# Substitutions in an antibody Fv directed at phage lambda Stf

The target is side tail fibre-repeat-2 of bacteriophage lambda Stf.

Target sequence: MALVLKDRVKESTTTTGTGTLTLVGAPTGFQTFSTAIGNGNTCYYAISSSGGAEWETGIGTVGSGTLARTTVLESSNSGSLVNFSAGSKDVFVTYPATKSMYDSAVYTGIDLSIIGGGAASTTTWGAYSINCGGAS

Starting Fv, with VH and VL each numbered sequentially: VH: EVQLVQSGAEVKKPGESLKISCKGSGYTFTDFMIGWVRQMPGKGLEWMGIILPGNGKARYSPSFQGQVTISADKSITTAYLQWSSLKASDTAMYYCARKAGSGGGNALALWGQGTLVTVSS VL: DIVMTQTPLSSPVTLGQPASISCRSSQSDPDGRLAKELSWLQQRPGQPPRLLIYEASNRASGVPDRFSGSGAGTDFTLKISRVEAEDVGVYYCMQTLDLPWTFGGGTKVEIK

Computed backbone of the complex, before any changes:
């Protein structure tokens, strides 16, 4: 079981309530959860009702044509499972803002004009690190 | 009244095509998946597949993948089950079913009356 | 595929006596998700299936209170507290947790 990040993963559902979603196929140009993520693996998901009033993001576990809503991250129900109404919903893989990492480091006070040697000769440049979130 | 009404019984020969229907009424047709269930004579229930009428996408049981086509026409609130070439082993009762309204997960609360398909030479 | 195994296959019962039908899932369910997608259907002779119980224990509208469902994890039970003549038929459990959706093999309830 692994957390898998993939692009262009989207299916539709009409599941109601707080339970596991039944996923009914991907639109043209998208992949199913089973194909892209794989059964037994996890992903970040987003659910959006038609009209947009009900929505949820979380960590989900992929099954054969299904997505279990294992951990809710944010939702139109204040971070709790949304009791989805009847109607069609889009379900897609996302990278949620609450899990995003961005580099807010500001390199100031370092005068780069004094660097005349190649970067390979300075260990002080090893003090700069860039943490690339989901890539690590 | 919320109901599913299926097309009438069919008597066919092997190799013929067939399309049976399930008309939903009394509710918003595109809000719910429609499932198809087979019951062979004297046997239990078998799930064949589901369709989401809003987008026209279907999912099939592996046992029925490639054997039948599930479709829907949302403009007339009707789902279809169709064979391009019937076999004698397709002789069965076929039901369409829809999940409960709110709550209940995917429990199949609403059932059509059934369509008997008989395939014999 | 989740296999749902029902026992007994046949349950001949004297009128007014209880009946008990068991349904077991082939897959472990450590998170307790199956109960929300476990239903019981009744099929009287010559009729389409009818929903009796949803979410393992909730009676569907119009179902008499002599029908009760229970269970958790992988093991579920349908009980009829006092069998009546109208209860004759075949009973199926069904899981709608994972595709393909699957039924139990059925339990025939009949009056002896």
């Amino acid at each position: 079981m692994a957390l898998v990040l993939k692009d262009r993963v989207k299916e539709s559902t009409t599941t109601t309530g707080t339970g596991t979603l039944t996923l009914v196929g991907a639109p043209t140009g998208f992949q199913t959860f089973s194909t892209a993520i794989g059964n037994g693996n996890t992903c970040y998901y987003a659910i959006s009702s038609s009209g947009g009033a009900e929505w949820e993001t979380g960590i989900g576990t992929v099954g054969s044509g299904t997505l279990a809503r294992t951990t809710v991250l944010e939702s139109s129900n204040s971070g709790s499972l949304v009791n989805f109404s009847a109607g069609s919903k889009d379900v897609f893989v996302t990278y949620p803002a609450t899990k995003s990492m961005y580099d807010s480091a500001v390199y100031t006070g370092i005068d780069l004009s004094i660097i005349g040697g190649g970067a390979a000769s300075t260990t002080t440049w090893g003090a700069y690190s860039i943490n690339c979130g989901g890539a690590s | 009244e919320v109901q599913l009404v299926q097309s009438g019984a069919e008597v066919k020969k092997p190799g013929e095509s067939l399309k049976i229907s399930c008309k939903g009424s009394g509710y918003t047709f595109t809000d719910f998946m429609i499932g198809w269930v087979r019951q062979m004579p004297g046997k239990g229930l078998e799930w064949m597949g589901i369709i989401l009428p809003g987008n026209g996408k279907a999912r099939y049981s592996p046992s029925f993948q490639g054997q039948v086509t599930i479709s829907a026409d949302k403009s007339i609130t009707t789902a279809y089950l169709q064979w391009s070439s019937l076999k004698a082993s397709d002789t069965a009762m076929y039901y369409c079913a829809r999940k409960a309204g709110s709550g209940g997960g995917n429990a199949l609360a609403l059932w059509g009356q059934g369509t008997l398909v008989t395939v014999s030479s | 595929d989740i296999v749902m195994t029902q026992t007994p296959l046949s349950s001949p019962v004297t009128l007014g006596q209880p009946a008990s039908i068991s349904c077991r899932s082939s897959q472990s369910d450590p998170d307790g998700r199956l109960a929300k997608e476990l239903s019981w259907l009744q099929q009287r002779p010559g009729q389409p299936p009818r929903l009796l119980i949803y979410e393992a224990s909730n009676r569907a509208s119009g179902v008499p209170d002599r029908f009760s469902g229970s269970g958790a994890g992988t093991d579920f039970t349908l009980k009829i507290s006092r069998v009546e003549a109208e209860d004759v038929g075949v009973y199926y459990c069904m899981q709608t947790l994972d595709l393909p959706w699957t039924f139990g093999g059925g339990t025939k309830v009949e009056i002896k």

All structures and binding effects described here are computed, not measured.

## VH R59Q/VL K36T

This mutant's predicted binding falls far short of the starting template's. In the template, VH R59 in CDR-H2 forms a salt bridge with target E11 and hydrogen-bonds to the target L23 backbone, while VL K36 in CDR-L1 bonds to target T18. The shorter, neutral replacements may not reach these partners, but the mutant cannot be placed reliably, so the cause is unresolved. The template stands.

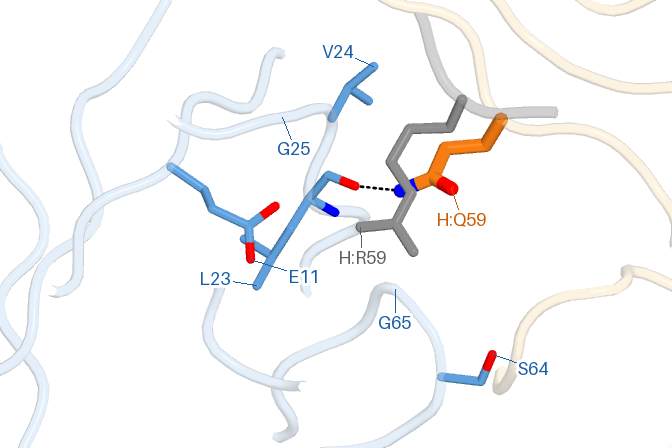
VH R59Q near target E11, L23 and V24, with the old side chain gray, the new one orange and target residues blue. Throughout, dashed lines are the polar contacts of just the one model drawn; the text follows the consensus of the predictions, so the two can differ.

## VH K57Y/VL E37D/VL W101F

These changes are expected to strengthen the complex. VH Y57 in CDR-H2 lies against target V24 and G25, as lysine did, but offers a flat ring. VL D37 in CDR-L1 hydrogen-bonds to target T20, which glutamate only grazed, and VL F101 in CDR-L3 preserves contact with target T22. The ring and the new bond may both help, though no change is isolated. All three enter the template.

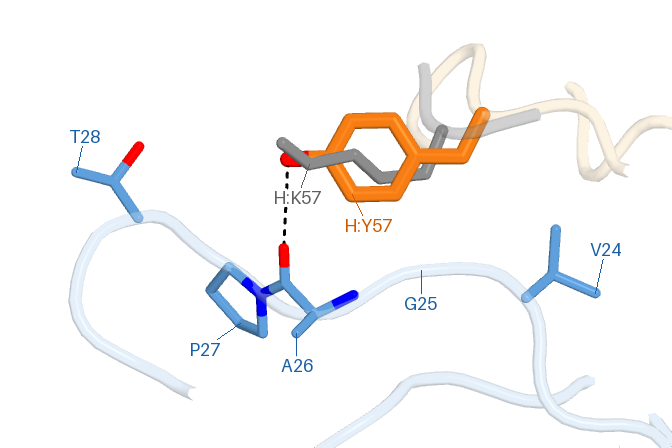
VH K57Y beside target V24, G25 and A26.

## VH Y57W/K99E

In this binder, the pair greatly boosts predicted binding. The larger VH W57 extends contact to target A26 and P27. In CDR-H3, VH E99 bonds to target T14 where lysine bonded to T22, and VH G105 and N106 gain bonds to target T16 and T15, respectively. A better fit to this hydroxyl-rich loop may contribute alongside the wider ring. Both changes are carried forward.

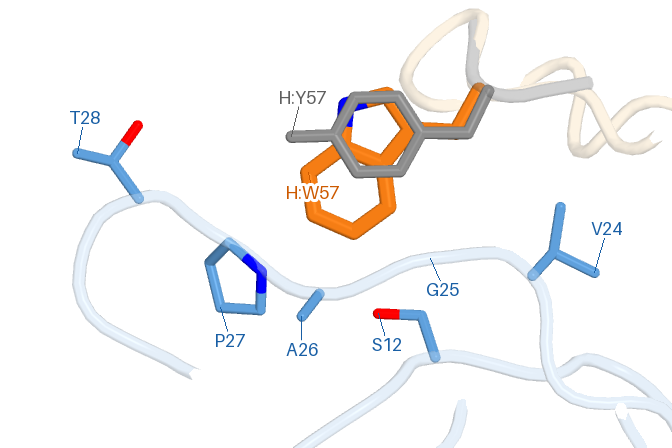
VH Y57W along target V24 to P27.

## VH D31L/E99H

With these changes, modelled affinity holds roughly steady. VH L31 in CDR-H1 keeps aspartate's contacts with target A86 and G87, including a backbone hydrogen bond that needs no particular side chain. VH H99 loses the bond to target T14, suggesting that this bond is dispensable or its loss is offset. Neither change is kept.

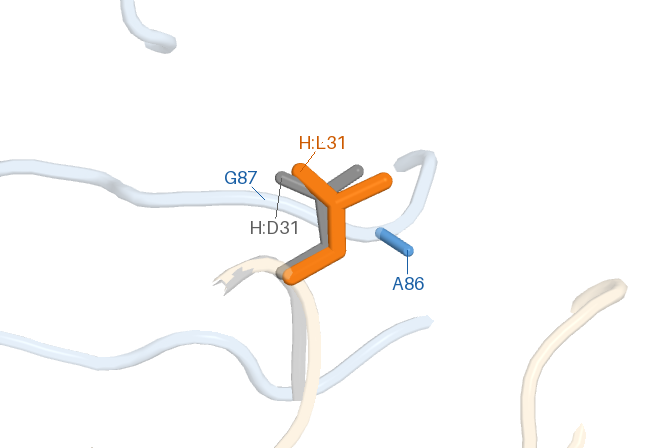
VH D31L beside target A86 and G87.

## VH R59Y/N106W

Predicted affinity for this mutant stays about the same. VH Y59 gives up the links to target E11 and L23. VH W106 in CDR-H3 still bonds to target T22, but no longer to T15 or T20. New contacts, including one from the VH G103 backbone to target T16, may compensate, and the salt bridge appears nonessential here. The template is unchanged.

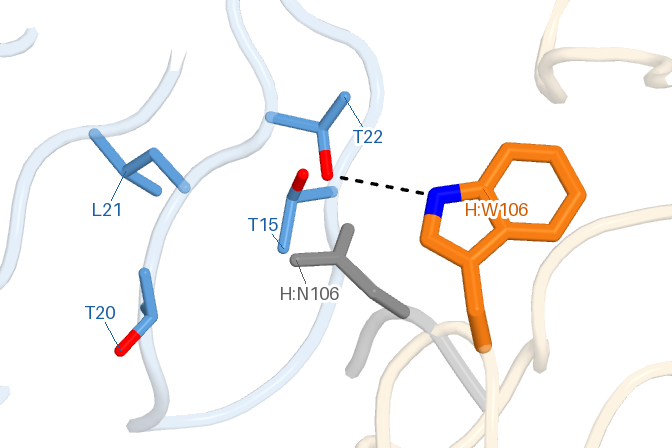
VH N106W near target T15, T20 and T22.

## VH M33L/W57Y/G103L

Benchmarked against the template, this mutant ranks far lower for predicted binding. VH L33 in CDR-H1 keeps its backbone bond to target T14 but trades contact with T15 for V24. VH Y57 no longer reaches target A26 or P27. VH L103, like glycine, only brushes the target, while nearby VH G105 loses its backbone bond to target T16. Replacing a flexible glycine may distort CDR-H3, although the effects cannot be separated. The mutant is discarded.

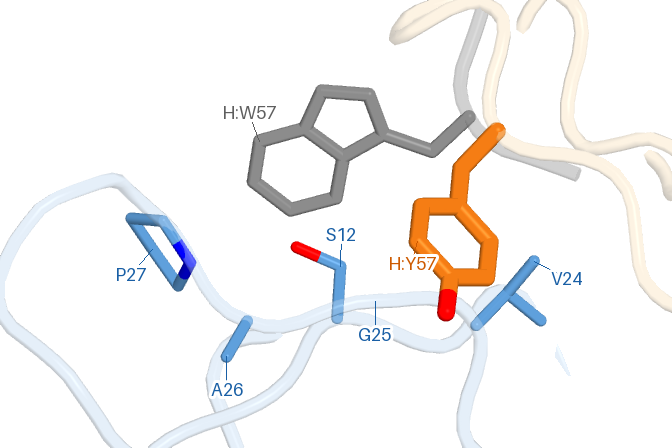
VH W57Y facing target V24 to P27.

## VH M33Y/VL L99T

This mutant underperforms the template in computed binding. VL T99 in CDR-L3 adds side-chain hydrogen bonds to target S64 that leucine cannot make. VH Y33, however, loses contact with target T15, and VH L52 and R59 lose packing against target T13 and V24, respectively. A rigid ring may fit less well than flexible methionine. Neither change is retained.

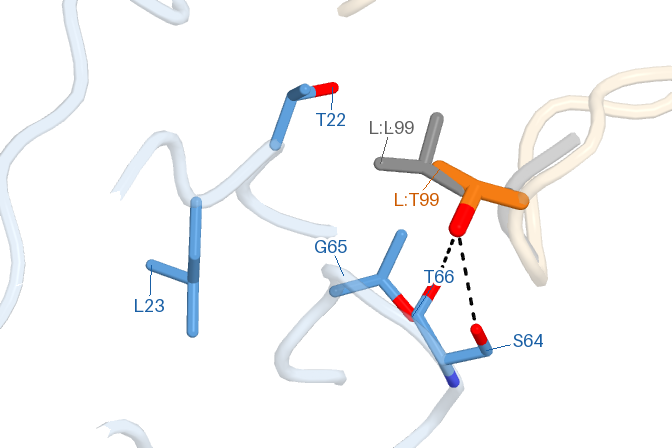
VL L99T beside target S64, G65 and T66.

## VL L97Y/L99T

The pair is expected to leave the complex about as stable as before. VL Y97 in CDR-L3 keeps the backbone bond to target T66 and gains contact with target A68, which VL R33 loses. VL T99 again bonds to target S64. Contacts seem to be redistributed without net benefit, and the template stands. The result also points to VH M33Y as the likelier liability in the preceding mutant.

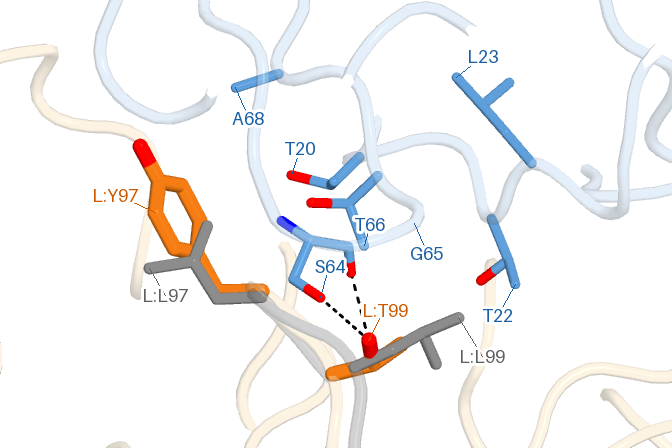
VL L97Y/L99T near target S64, T66 and A68.

## VH W57T/E99H

Here the changes reduce predicted binding. The small VH T57 touches only target V24, giving up G25, A26 and P27, and VH H99 again makes no lasting contact. Because VH E99H is tolerated alongside D31L, the missing aromatic surface is the more probable cause. The template is retained.

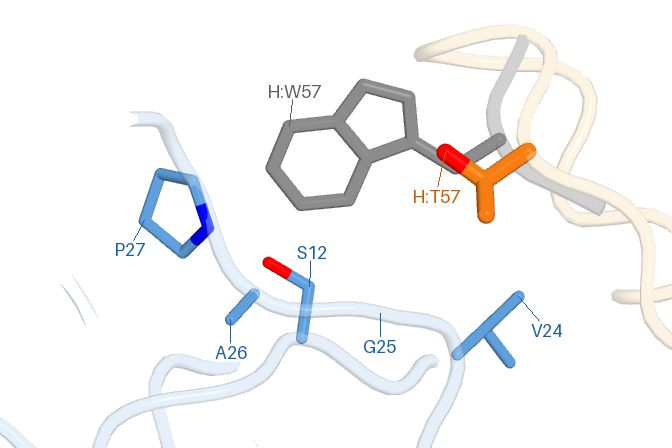
VH W57T opposite target V24 to P27.

## VH L52F/VL L99H

With this modification, computed affinity is essentially level. VH F52 in CDR-H2 keeps leucine's contacts with target T14 and V24 but loses S12 and T13. VL H99 spreads onto target T22 and T66 and bonds to target S64 through its side chain instead of its backbone. Gains and losses may cancel, and neither change is adopted.

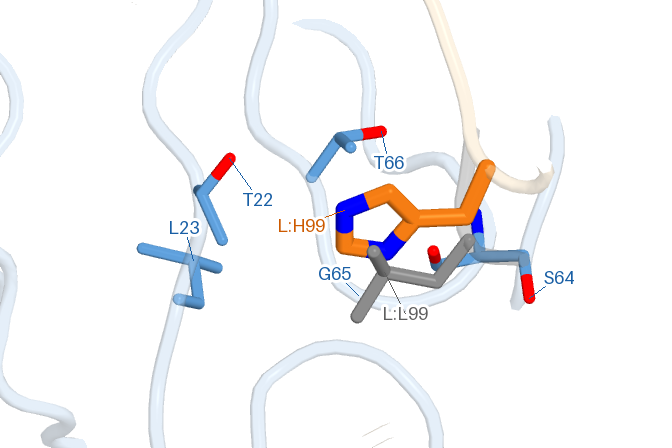
VL L99H among target T22, S64, G65 and T66.

## VH L52N/W57Y

Predicted affinity for this mutant goes up. VH N52 exchanges leucine's packing along target S12 to T14 for a hydrogen bond to the target V24 backbone, which VH N55 also engages. VH Y57 covers less than tryptophan, but VH M33 gains contact with target T13 and V24. An amide plausibly suits the available backbone of this strand, perhaps helped by the smaller neighbouring ring. The mutant becomes the template.

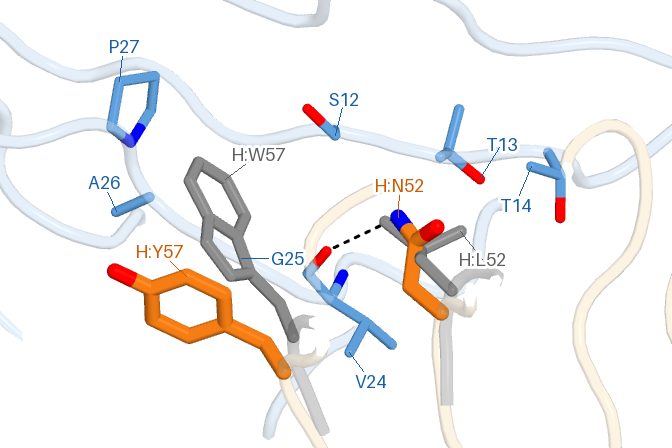
VH L52N/W57Y near target S12 to T14 and V24 to P27.

## VH N106L/VL L99T

Compared with the new template, this mutant ranks lower for modelled binding. VH L106 rests against target T15 and T22 but cannot reproduce asparagine's hydrogen bonds to them or to the target T20 backbone. VH G104 and G105 also lose bonds to target T16. The bonds from VL T99 to target S64 apparently do not make up for this weakened polar network. Both changes are dropped.

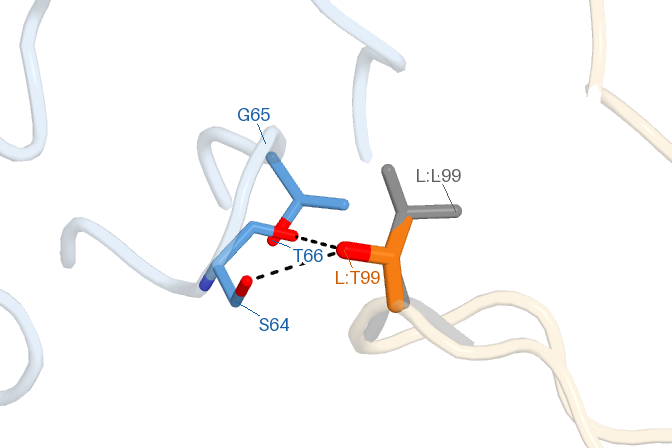
VL L99T next to target S64 to T66.

## VH N52V/N106H

This mutant's predicted binding trails the template's by a wide margin. Valine lacks the amide with which VH N52 bonds to target V24, and histidine may not match the geometry of VH N106 among target T15, T20 and T22. These are inferences from chemistry, since no dependable bound structure emerges. The template keeps both asparagines.

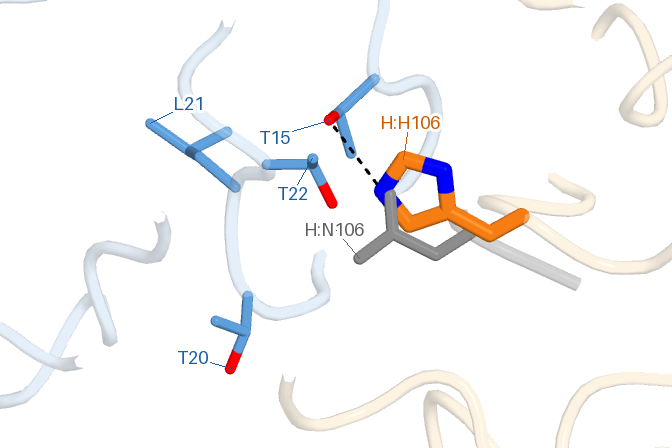
VH N106H near target T15, T20 and T22.

## VH E99D/VH A100R/VL L99I

These changes are expected to have little effect on the strength of the complex. In CDR-H3, the shorter VH D99 loses the bond to target T14, and VH R100 loses alanine's backbone bond to target T16. VL I99 gains backbone bonds to target S64, though the contacts do not clearly explain why the losses cost so little. The template stands.

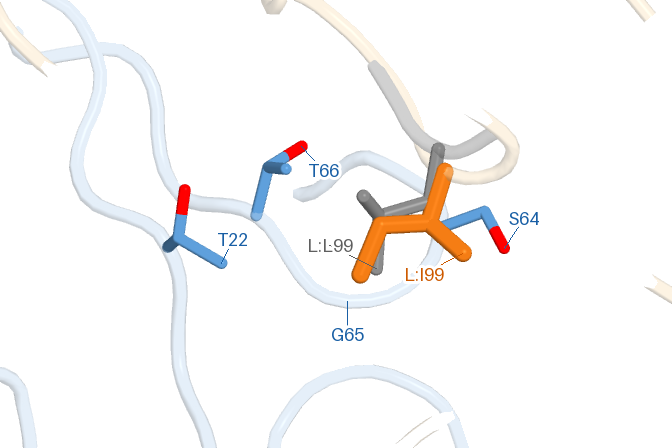
VL L99I beside target S64 and G65.

## VH G101Q/VL E55T

In this binder, the pair does not appreciably alter predicted binding. VH Q101 in CDR-H3 only skims target T16, as glycine did. VL T55 in CDR-L2 loses glutamate's hydrogen bond to target T18, which therefore seems to contribute little. Neither change is kept.

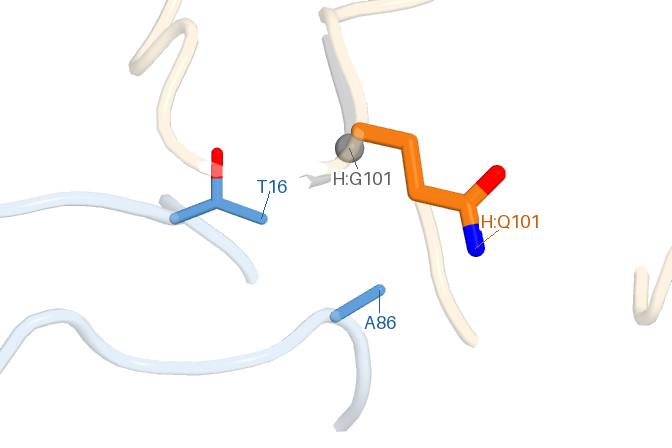
VH G101Q near target T16 and A86.

## Final design: VH L52N/K57Y/K99E and VL E37D/W101F

The best design is the template established by VH L52N/W57Y. Its predicted binding is far better than that of the starting Fv, and its interface is modelled with confidence.

Final sequence: VH: EVQLVQSGAEVKKPGESLKISCKGSGYTFTDFMIGWVRQMPGKGLEWMGIINPGNGYARYSPSFQGQVTISADKSITTAYLQWSSLKASDTAMYYCAREAGSGGGNALALWGQGTLVTVSS VL: DIVMTQTPLSSPVTLGQPASISCRSSQSDPDGRLAKDLSWLQQRPGQPPRLLIYEASNRASGVPDRFSGSGAGTDFTLKISRVEAEDVGVYYCMQTLDLPFTFGGGTKVEIK

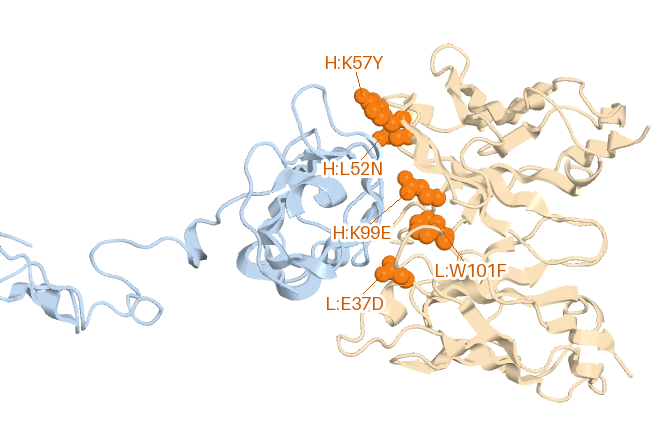
The final complex, with the target pale blue, the binder pale orange and side chains that differ from the start as orange spheres.

The predictions favor a binder that covers target V24 and G25 while hydrogen-bonding to nearby backbone and threonines. In CDR-H2, this means an aromatic residue at VH 57, best of all tyrosine paired with VH N52. In CDR-H3, they favor a hydrogen-bonding side chain such as VH N106 facing target T15, T20 and T22, with glycines that bring the backbone close to target T16. Flexible VH M33 packs against target T13, T22 and V24. VH E99, VL D37 and VL F101 belong to improved mutants, but their individual contributions are unresolved.

The predictions disfavor threonine at VH 57, leucine at VH 106, and leucine or tyrosine at VH 33, although each is seen only with other changes. The largest predicted losses come from VH R59Q/VL K36T, VH M33L/W57Y/G103L and VH N52V/N106H. VL 99 accepts varied side chains, but added hydrogen bonds from there to target S64 bring no evident predicted gain.